Designing a Minibinder for a Yersinia Tail Fiber Assembly Protein

The starting design is a 68-residue minibinder with three helices, and the model cannot place it with confidence on its target, a putative tail fiber assembly protein from Yersinia.

Target sequence: MTTYIYSAKNNAFFPVDYLDDYSHWDLSDAVEVSDGVAMEFMGGAPIGKVRAAGVDGHPCWTDKPPALPLSDDELASLARQYRDAFIVATDNMMVSDYSIDDIPLTSTQRTELTVTRAAYRSWPTLAGWPLIELPVIGESDKSRWLLIEAVNNGYVVPEWPPEFR

Starting design: GRFRLPKGYGSRAALEEFRRFLEKHREEFGEDYEELAQLAEDAMADPDLEPDPDLNVPLIAYVLLQLR

Here is the predicted structure of the unmutated complex.
């Protein structure tokens, strides 16, 4: 049983049981989608991604196009989202018993974690913000553990700042 | 509650459409109506909720998926 259909033309999902509410839409191109697909693609997009129609008429995540100049407020909002993505991806590491492969974080790793999160939290106060690079995660090859662990927890490394203002 | 809006699902127009849909189909939502209506009101009061034109899908479809 299909709960939702996706219309590539409209880049939108429609509930099958309520299609009468949408009789003014052209849904002739719509395809059935699983509930898992609908939930993923109706939800918030990953940072830097937008939902678009794939060539097969199904939804996909694609890179956000640089098609329109962003206002100062839009740039600030997006920059805060990128800052928050790192904080969210590392929140679970702040518990005192967090471990990687059953090995607790060392004192040095905990310091690097807290210092890096502090840099992210204060990033909006820096001169030139929001069109400056995000703070570095892991200062050397030996300290890349934090970036790797954040990515393992779902962090997607963004491309920021945009190529043009 | 067992219902939540995704982060970034921030359009007042979408929330207003959702509230109208809830009222139109109130009997179908039964006991869930009050929780969903409150969810919409709380989202509209959220100062951090920002419009996202790429998420201007019918919010209704998303919430109905969660009711399964």
């Amino acid at each position: 049983m299909t709960t939702y259909i996706y219309s590539a033309k409209n880049n939108a999902f429609f509930p099958v049981d309520y299609l009468d509410d949408y009789s003014h839409w052209d849904l002739s191109d719509a395809v059935e989608v699983s509930d898992g697909v609908a939930m993923e693609f109706m939800g918030g997009a990953p940072i830097g991604k937008v939902r678009a129609a794939g060539v097969d008429g199904h939804p996909c995540w694609t890179d956000k196009p640089p098609a329109l100049p962003l206002s100062d407020d839009e740039l600030a909002s997006l920059a805060r989202q990128y800052r928050d993505a790192f904080i969210v991806a590392t929140d679970n590491m702040m518990v005192s018993d967090y471990s990687i492969d059953d090995i607790p974080l060392t004192s040095t790793q905990r310091t690097e974690l807290t210092v890096t999160r502090a840099a992210y939290r204060s990033w909006p106060t820096l001169a030139g913000w929001p069109l400056i690079e995000l703070p570095v995660i892991g200062e050397s090859d030996k300290s890349r553990w934090l970036l790797i662990e954040a990515v393992n927890n779902g962090y997607v490394v963004p491309e920021w700042p945009p190529e043009f203002r | 509650g067992r219902f939540r809006l995704p982060k970034g699902y921030g359009s007042r127009a979408a929330l207003e459409e959702f509230r109208r849909f809830l009222e139109k189909h109130r009997e179908e939502f039964g006991e869930d109506y009050e929780e969903l209506a409150q969810l919409a009101e709380d989202a509209m009061a959220d100062p951090d909720l920002e419009p996202d034109p790429d998420l201007n899908v019918p919010l209704i479809a998303y919430v109905l998926l969660q009711l399964r």

All structures and changes in binding described here are computed, not measured. Mutations are always in the binder, and each variant is compared with the reference, the best design up to that point.

The first variant is Pro6Gln + Glu28Ile, in a loop and in helix 1 respectively. With no reliable pose, neither original residue has known contacts. Predicted affinity decreases. The variant is also unplaced, so contacts offer no explanation.

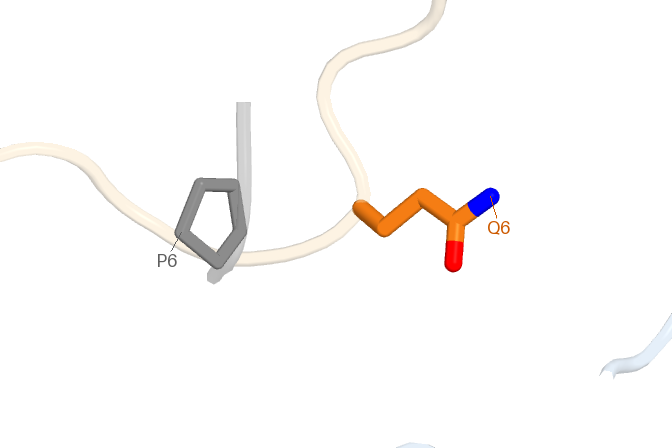
Pro6Gln, with no target residue nearby; close-ups show old side chains in gray, new ones in orange and target residues in blue. The close-ups each come from a single predicted structure, whose polar contacts are dashed; the description keeps to bonds found in a majority of the models.

Phe21His puts a more polar ring in helix 1, at another position with no established partner. Predicted affinity is essentially unchanged. The pose remains uncertain, and the starting design stays the reference.

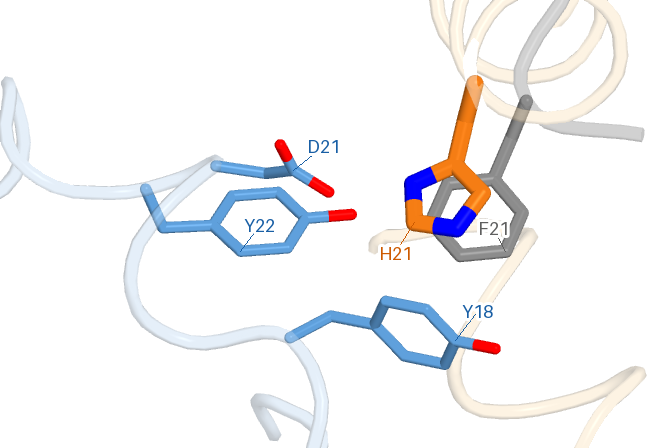
Phe21His with target Tyr18, Asp21 and Tyr22.

Glu50Gln + Ala61Tyr removes a loop charge and enlarges a small side chain in helix 3, both still without defined contacts. The predicted effect is negative. No dependable pose emerges to show which mutation is responsible.

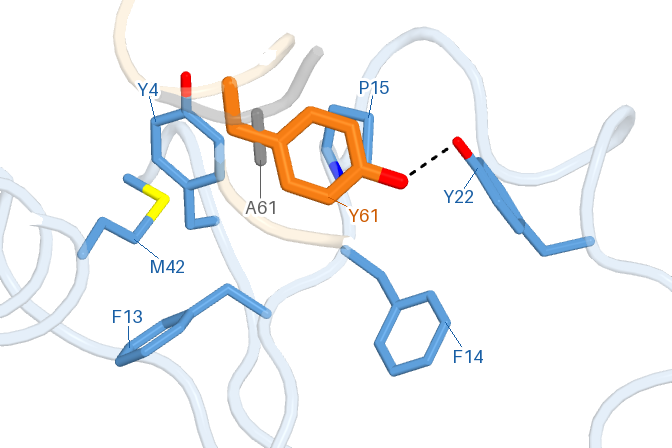
Ala61Tyr with target Tyr4, Phe13, Phe14, Pro15, Tyr22 and Met42.

Phe21Met + Glu28Met places flexible, nonpolar side chains at two helix 1 positions whose partners are unknown. By the model, this variant is less likely to bind, and its placement is again unresolved.

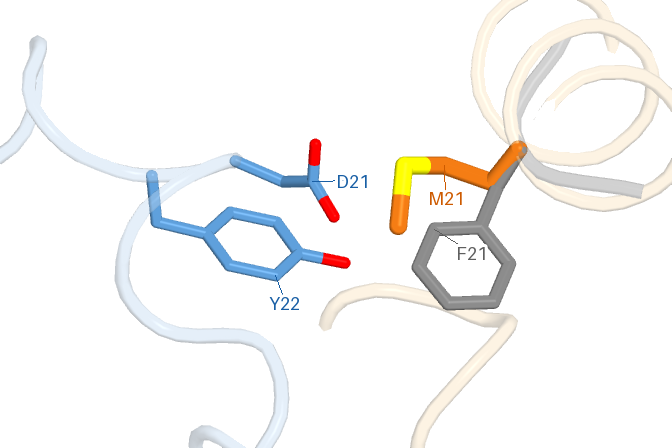
Phe21Met with target Asp21 and Tyr22, the old binder overlaid on the new pose.

Glu50Phe + Leu65Pro alters a loop and the end of helix 3 in the still unplaced binder. Predicted affinity increases, and this variant becomes the reference. A confident pose appears, with Pro65 resting against target Tyr4 and Met39, while Phe50 makes no lasting contact. The compact proline ring may suit this nonpolar patch, although the two mutations are not tested separately.

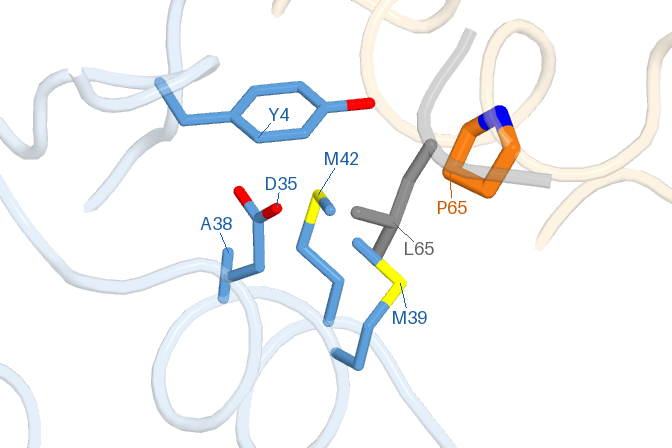
Leu65Pro with target Tyr4, Asp35, Ala38, Met39 and Met42.

Ile60Thr changes a helix 3 residue that lies against target Pro15 and Tyr22. The predicted effect is negative, and the pose becomes unreliable. Threonine is smaller and more polar than isoleucine, so it probably covers these two rings less well.

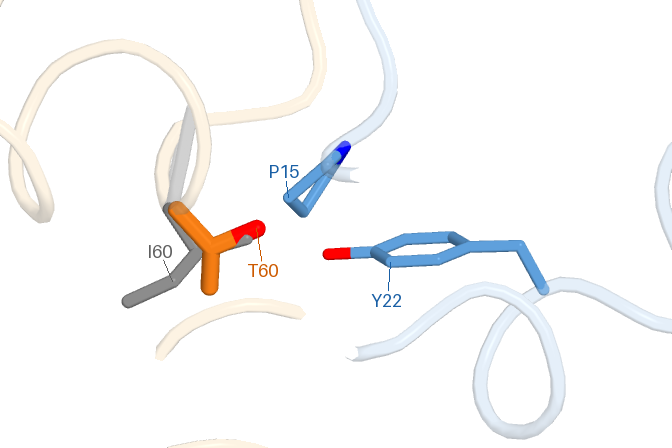
Ile60Thr with target Pro15 and Tyr22, the variant overlaid on the earlier pose.

Next comes Glu17Ala + Phe21Ile + Tyr62Phe. In the reference, Glu17 grazes target Tyr22 and His24, Phe21 lies against target Tyr18, Asp21 and Tyr22, and Tyr62 contacts target Met42 and hydrogen-bonds to target Arg51. Predicted affinity decreases. The binder shifts: Ile21 keeps the same partners, but Ala17 has none and Phe62 only brushes Met42. Without the hydroxyl, the bond to Arg51 is gone, one plausible cost among several.

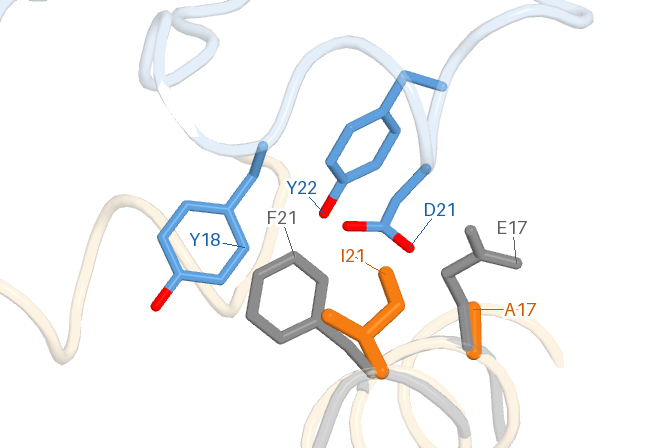
Phe21Ile and Glu17Ala with target Tyr18, Asp21 and Tyr22, the old binder overlaid on the new pose.

In Tyr9Glu + Leu55Gln + Ile60Met, the outgoing Tyr9 leans on target Arg51, Leu55 has no regular partner, and Ile60 covers target Pro15 and Tyr22. The model finds this variant more likely to bind, and all three mutations enter the reference. Glu9 forms a salt bridge with Arg51, and binder Glu17 gains a hydrogen bond to target Trp25. Gln55 stays free, Met60 only grazes Tyr22, and binder Ala61 and Pro65 lose some packing. The new charge pair is an attractive explanation, but its contribution is not isolated.

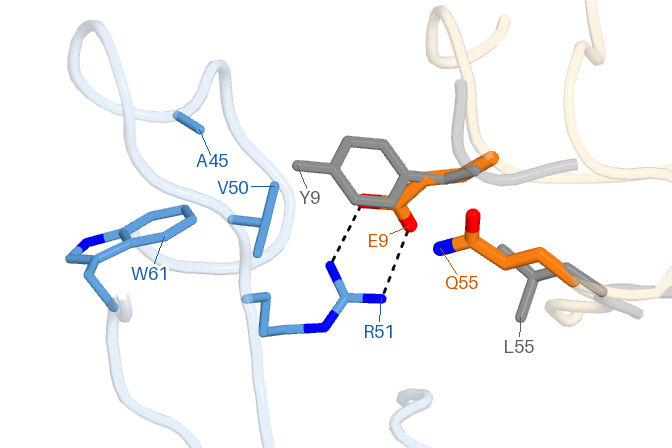
Tyr9Glu and Leu55Gln with target Ala45, Val50, Arg51 and Trp61.

Arg12Pro + Asp52Leu + Asn56Tyr replaces two residues with no persistent target contact, along with Asn56, which sits against target Trp25. Predicted affinity decreases sharply. Tyr56 still meets Trp25, and binder Ala61 and Pro65 regain their packing, but the hydrogen bond from binder Glu17 to Trp25 disappears. Tyrosine may be too bulky here, or proline may disturb helix 1.

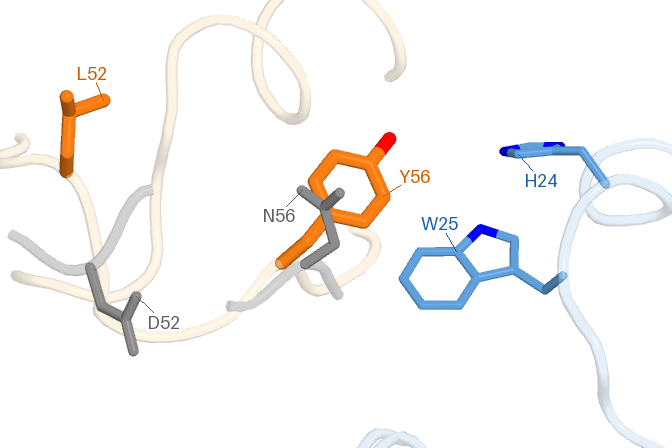
Asn56Tyr and Asp52Leu with target His24 and Trp25.

Phe3Arg + Tyr33Phe + Pro65Leu changes two residues that do not engage the target and restores leucine where Pro65 touches target Met39. The predicted effect is strongly negative, and the model can no longer place the binder. This fits a role for Pro65, since the pose first appeared with it, though the other mutations could affect the binder's fold.

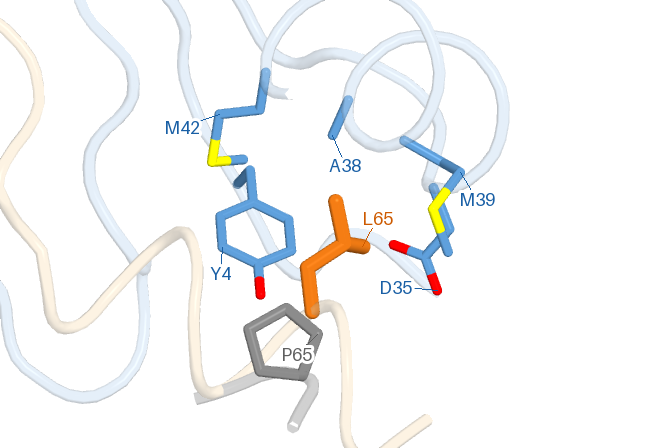
Pro65Leu with target Tyr4, Asp35, Ala38, Met39 and Met42.

Ala40Val enlarges a helix 2 residue that has no steady partner on the target. Predicted affinity increases, and the mutation is carried forward. Val40 makes no contact either, yet helix 3 settles differently: Met60 now meets target Pro15 and Tyr18 in place of binder Leu64, and Ala61 reaches target Phe13. Binder Pro58 leaves target Trp25. The benefit is presumably indirect, perhaps through packing within the binder.

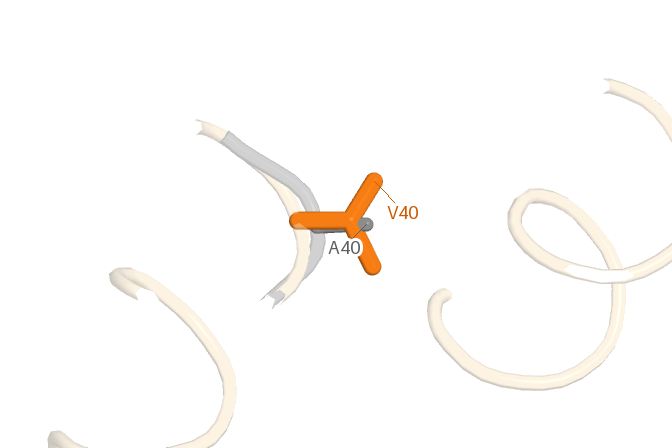
Ala40Val, with no target residue close enough to draw.

Glu28Arg + Pro58Met reverses a charge that lightly touches target Tyr18 and replaces a loop proline nestled against target Phe13, Phe14 and Tyr22. The variant is much less likely to bind, by the model, and has no trustworthy pose. Proline probably both fits this aromatic cluster and stiffens the loop, but the charge reversal may also contribute.

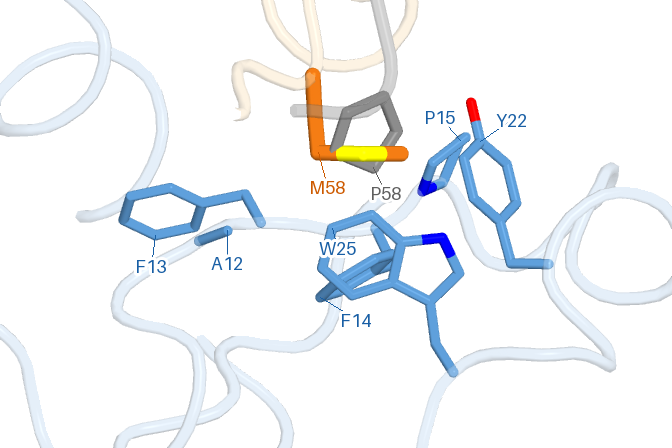
Pro58Met with target Ala12, Phe13, Phe14, Pro15, Tyr22 and Trp25.

Phe21Ile + Ala61Gly trims two interface residues. Phe21 contacts target Tyr18 and Asp21, while Ala61 packs against target Tyr4 and Phe13 and hydrogen-bonds to Tyr4 through its backbone. Predicted affinity decreases. Ile21 touches Asp21 and Tyr22 but misses Tyr18, and Gly61 keeps only the hydrogen bond. Losing the ring and the methyl group plausibly loosens the fit, despite some added packing from binder Pro58 and Leu64.

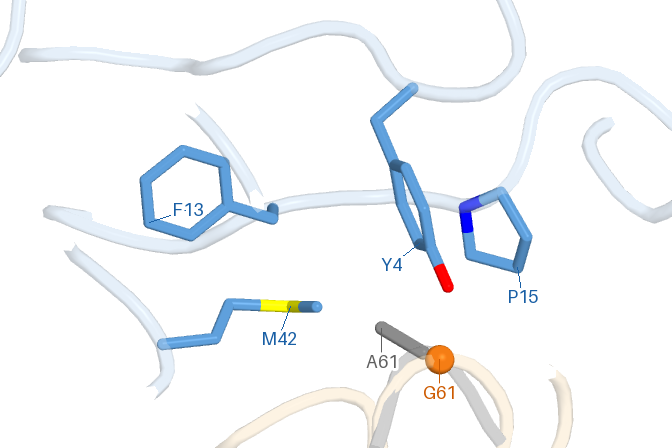
Ala61Gly with target Tyr4, Phe13, Pro15 and Met42.

Gly8Glu + Gly10Ser adds side chains at two loop positions that have no stable contact with the target. The predicted effect is positive, making this the new reference. Neither new residue engages the target, so contacts do not explain the gain. Replacing glycines may restrain the loop that presents Glu9 to target Arg51.

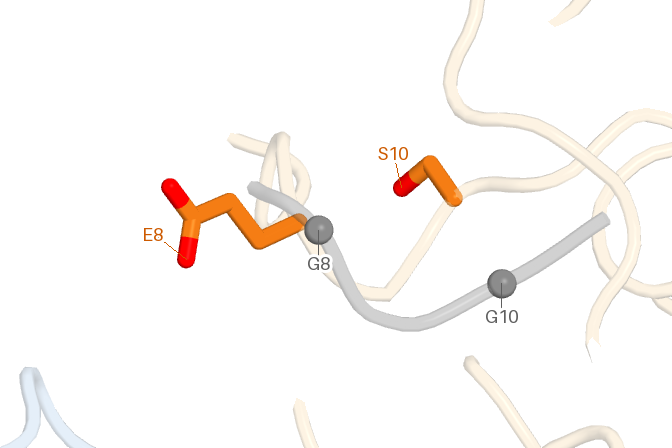
Gly8Glu and Gly10Ser, with no target residue close enough to draw.

Gln55Thr + Asn56Tyr changes neighbors at the edge of the interface. Both original residues brush target Asn10, and Asn56 also grazes target Ala12 and Trp25. Predicted affinity decreases steeply. The binder adopts a different pose, with Thr55 just reaching target Thr111 and Val115 and Tyr56 lacking a partner. Both variants containing Tyr56 fare much worse in the model, suggesting that a large ring is unwelcome here, though neither tests it alone.

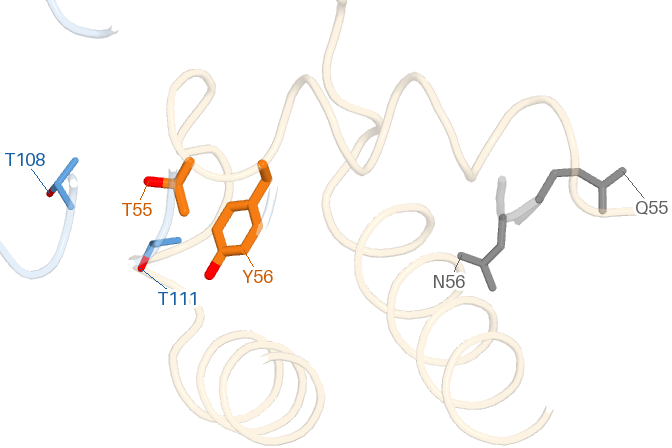
Gln55Thr and Asn56Tyr with target Thr108 and Thr111, the old binder overlaid on the new pose.

Lys24Ile puts a nonpolar side chain in helix 1, where the lysine forms a salt bridge with target Asp21. The predicted effect is strongly negative, and confidence in the pose is lost. Isoleucine cannot pair with a carboxylate, and the result of this single mutation suggests that the salt bridge helps anchor the helix.

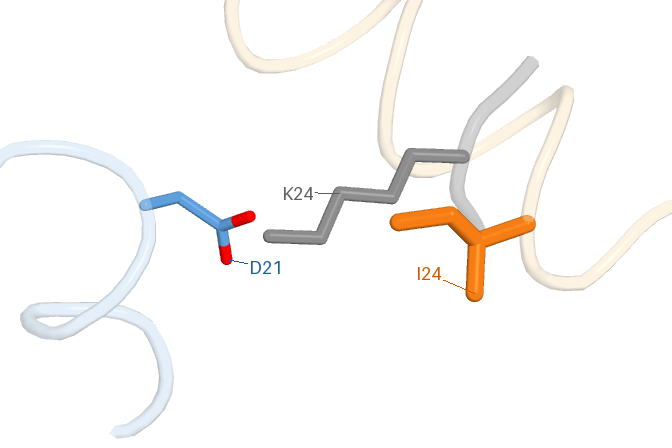
Lys24Ile with target Asp21, the variant overlaid on the earlier pose.

The best design overall carries Gly8Glu + Tyr9Glu + Gly10Ser + Ala40Val + Glu50Phe + Leu55Gln + Ile60Met + Leu65Pro. It has a confidently modelled interface and is predicted to be far more likely to bind than the starting design.

Final design: GRFRLPKEESSRAALEEFRRFLEKHREEFGEDYEELAQLVEDAMADPDLFPDPDQNVPLMAYVLPQLR

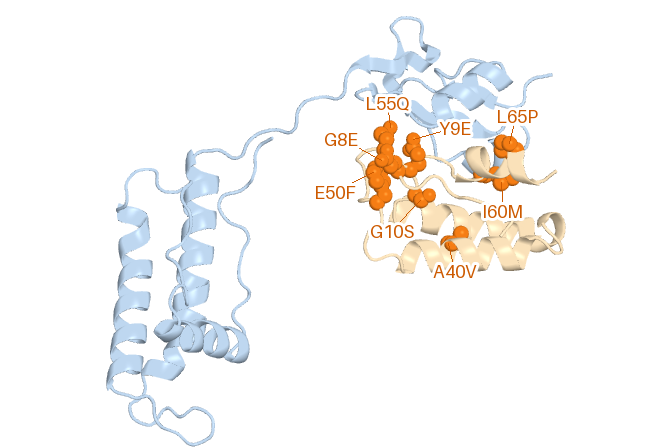
The final complex, with the target in pale blue, the binder in pale orange and side chains that differ from the start as orange spheres.

On this target, the predictions favor close nonpolar packing bordered by complementary charges. Helix 3 and the preceding loop supply most of the packing: Val57 on target Ala12, Pro58 on target Phe14 and Tyr22, Met60 on target Pro15 and Tyr18, Tyr62 on target Met42, and Pro65 on target Met39. Alanine suits position 61, fitting against target Tyr4 and Phe13 while its backbone hydrogen-bonds to Tyr4.

Helix 1 contributes the Phe21 ring, against target Tyr18, Asp21 and Tyr22, and several polar contacts. Lys24 and His25 pair with target Asp21, Glu17 hydrogen-bonds to target His24 and Trp25, and Glu28 to target Tyr18. In the first loop, the acidic Glu9 complements target Arg51. Away from the interface, the predictions favor valine at 40 and the combination of Glu8 and Ser10.

The clearest things to avoid, by the model, are losing the positive charge at binder position 24 and placing a small polar residue at 60. Combined mutations also argue, less firmly, against tyrosine at 56 and against replacing Glu28, Pro58, Ala61 or Pro65.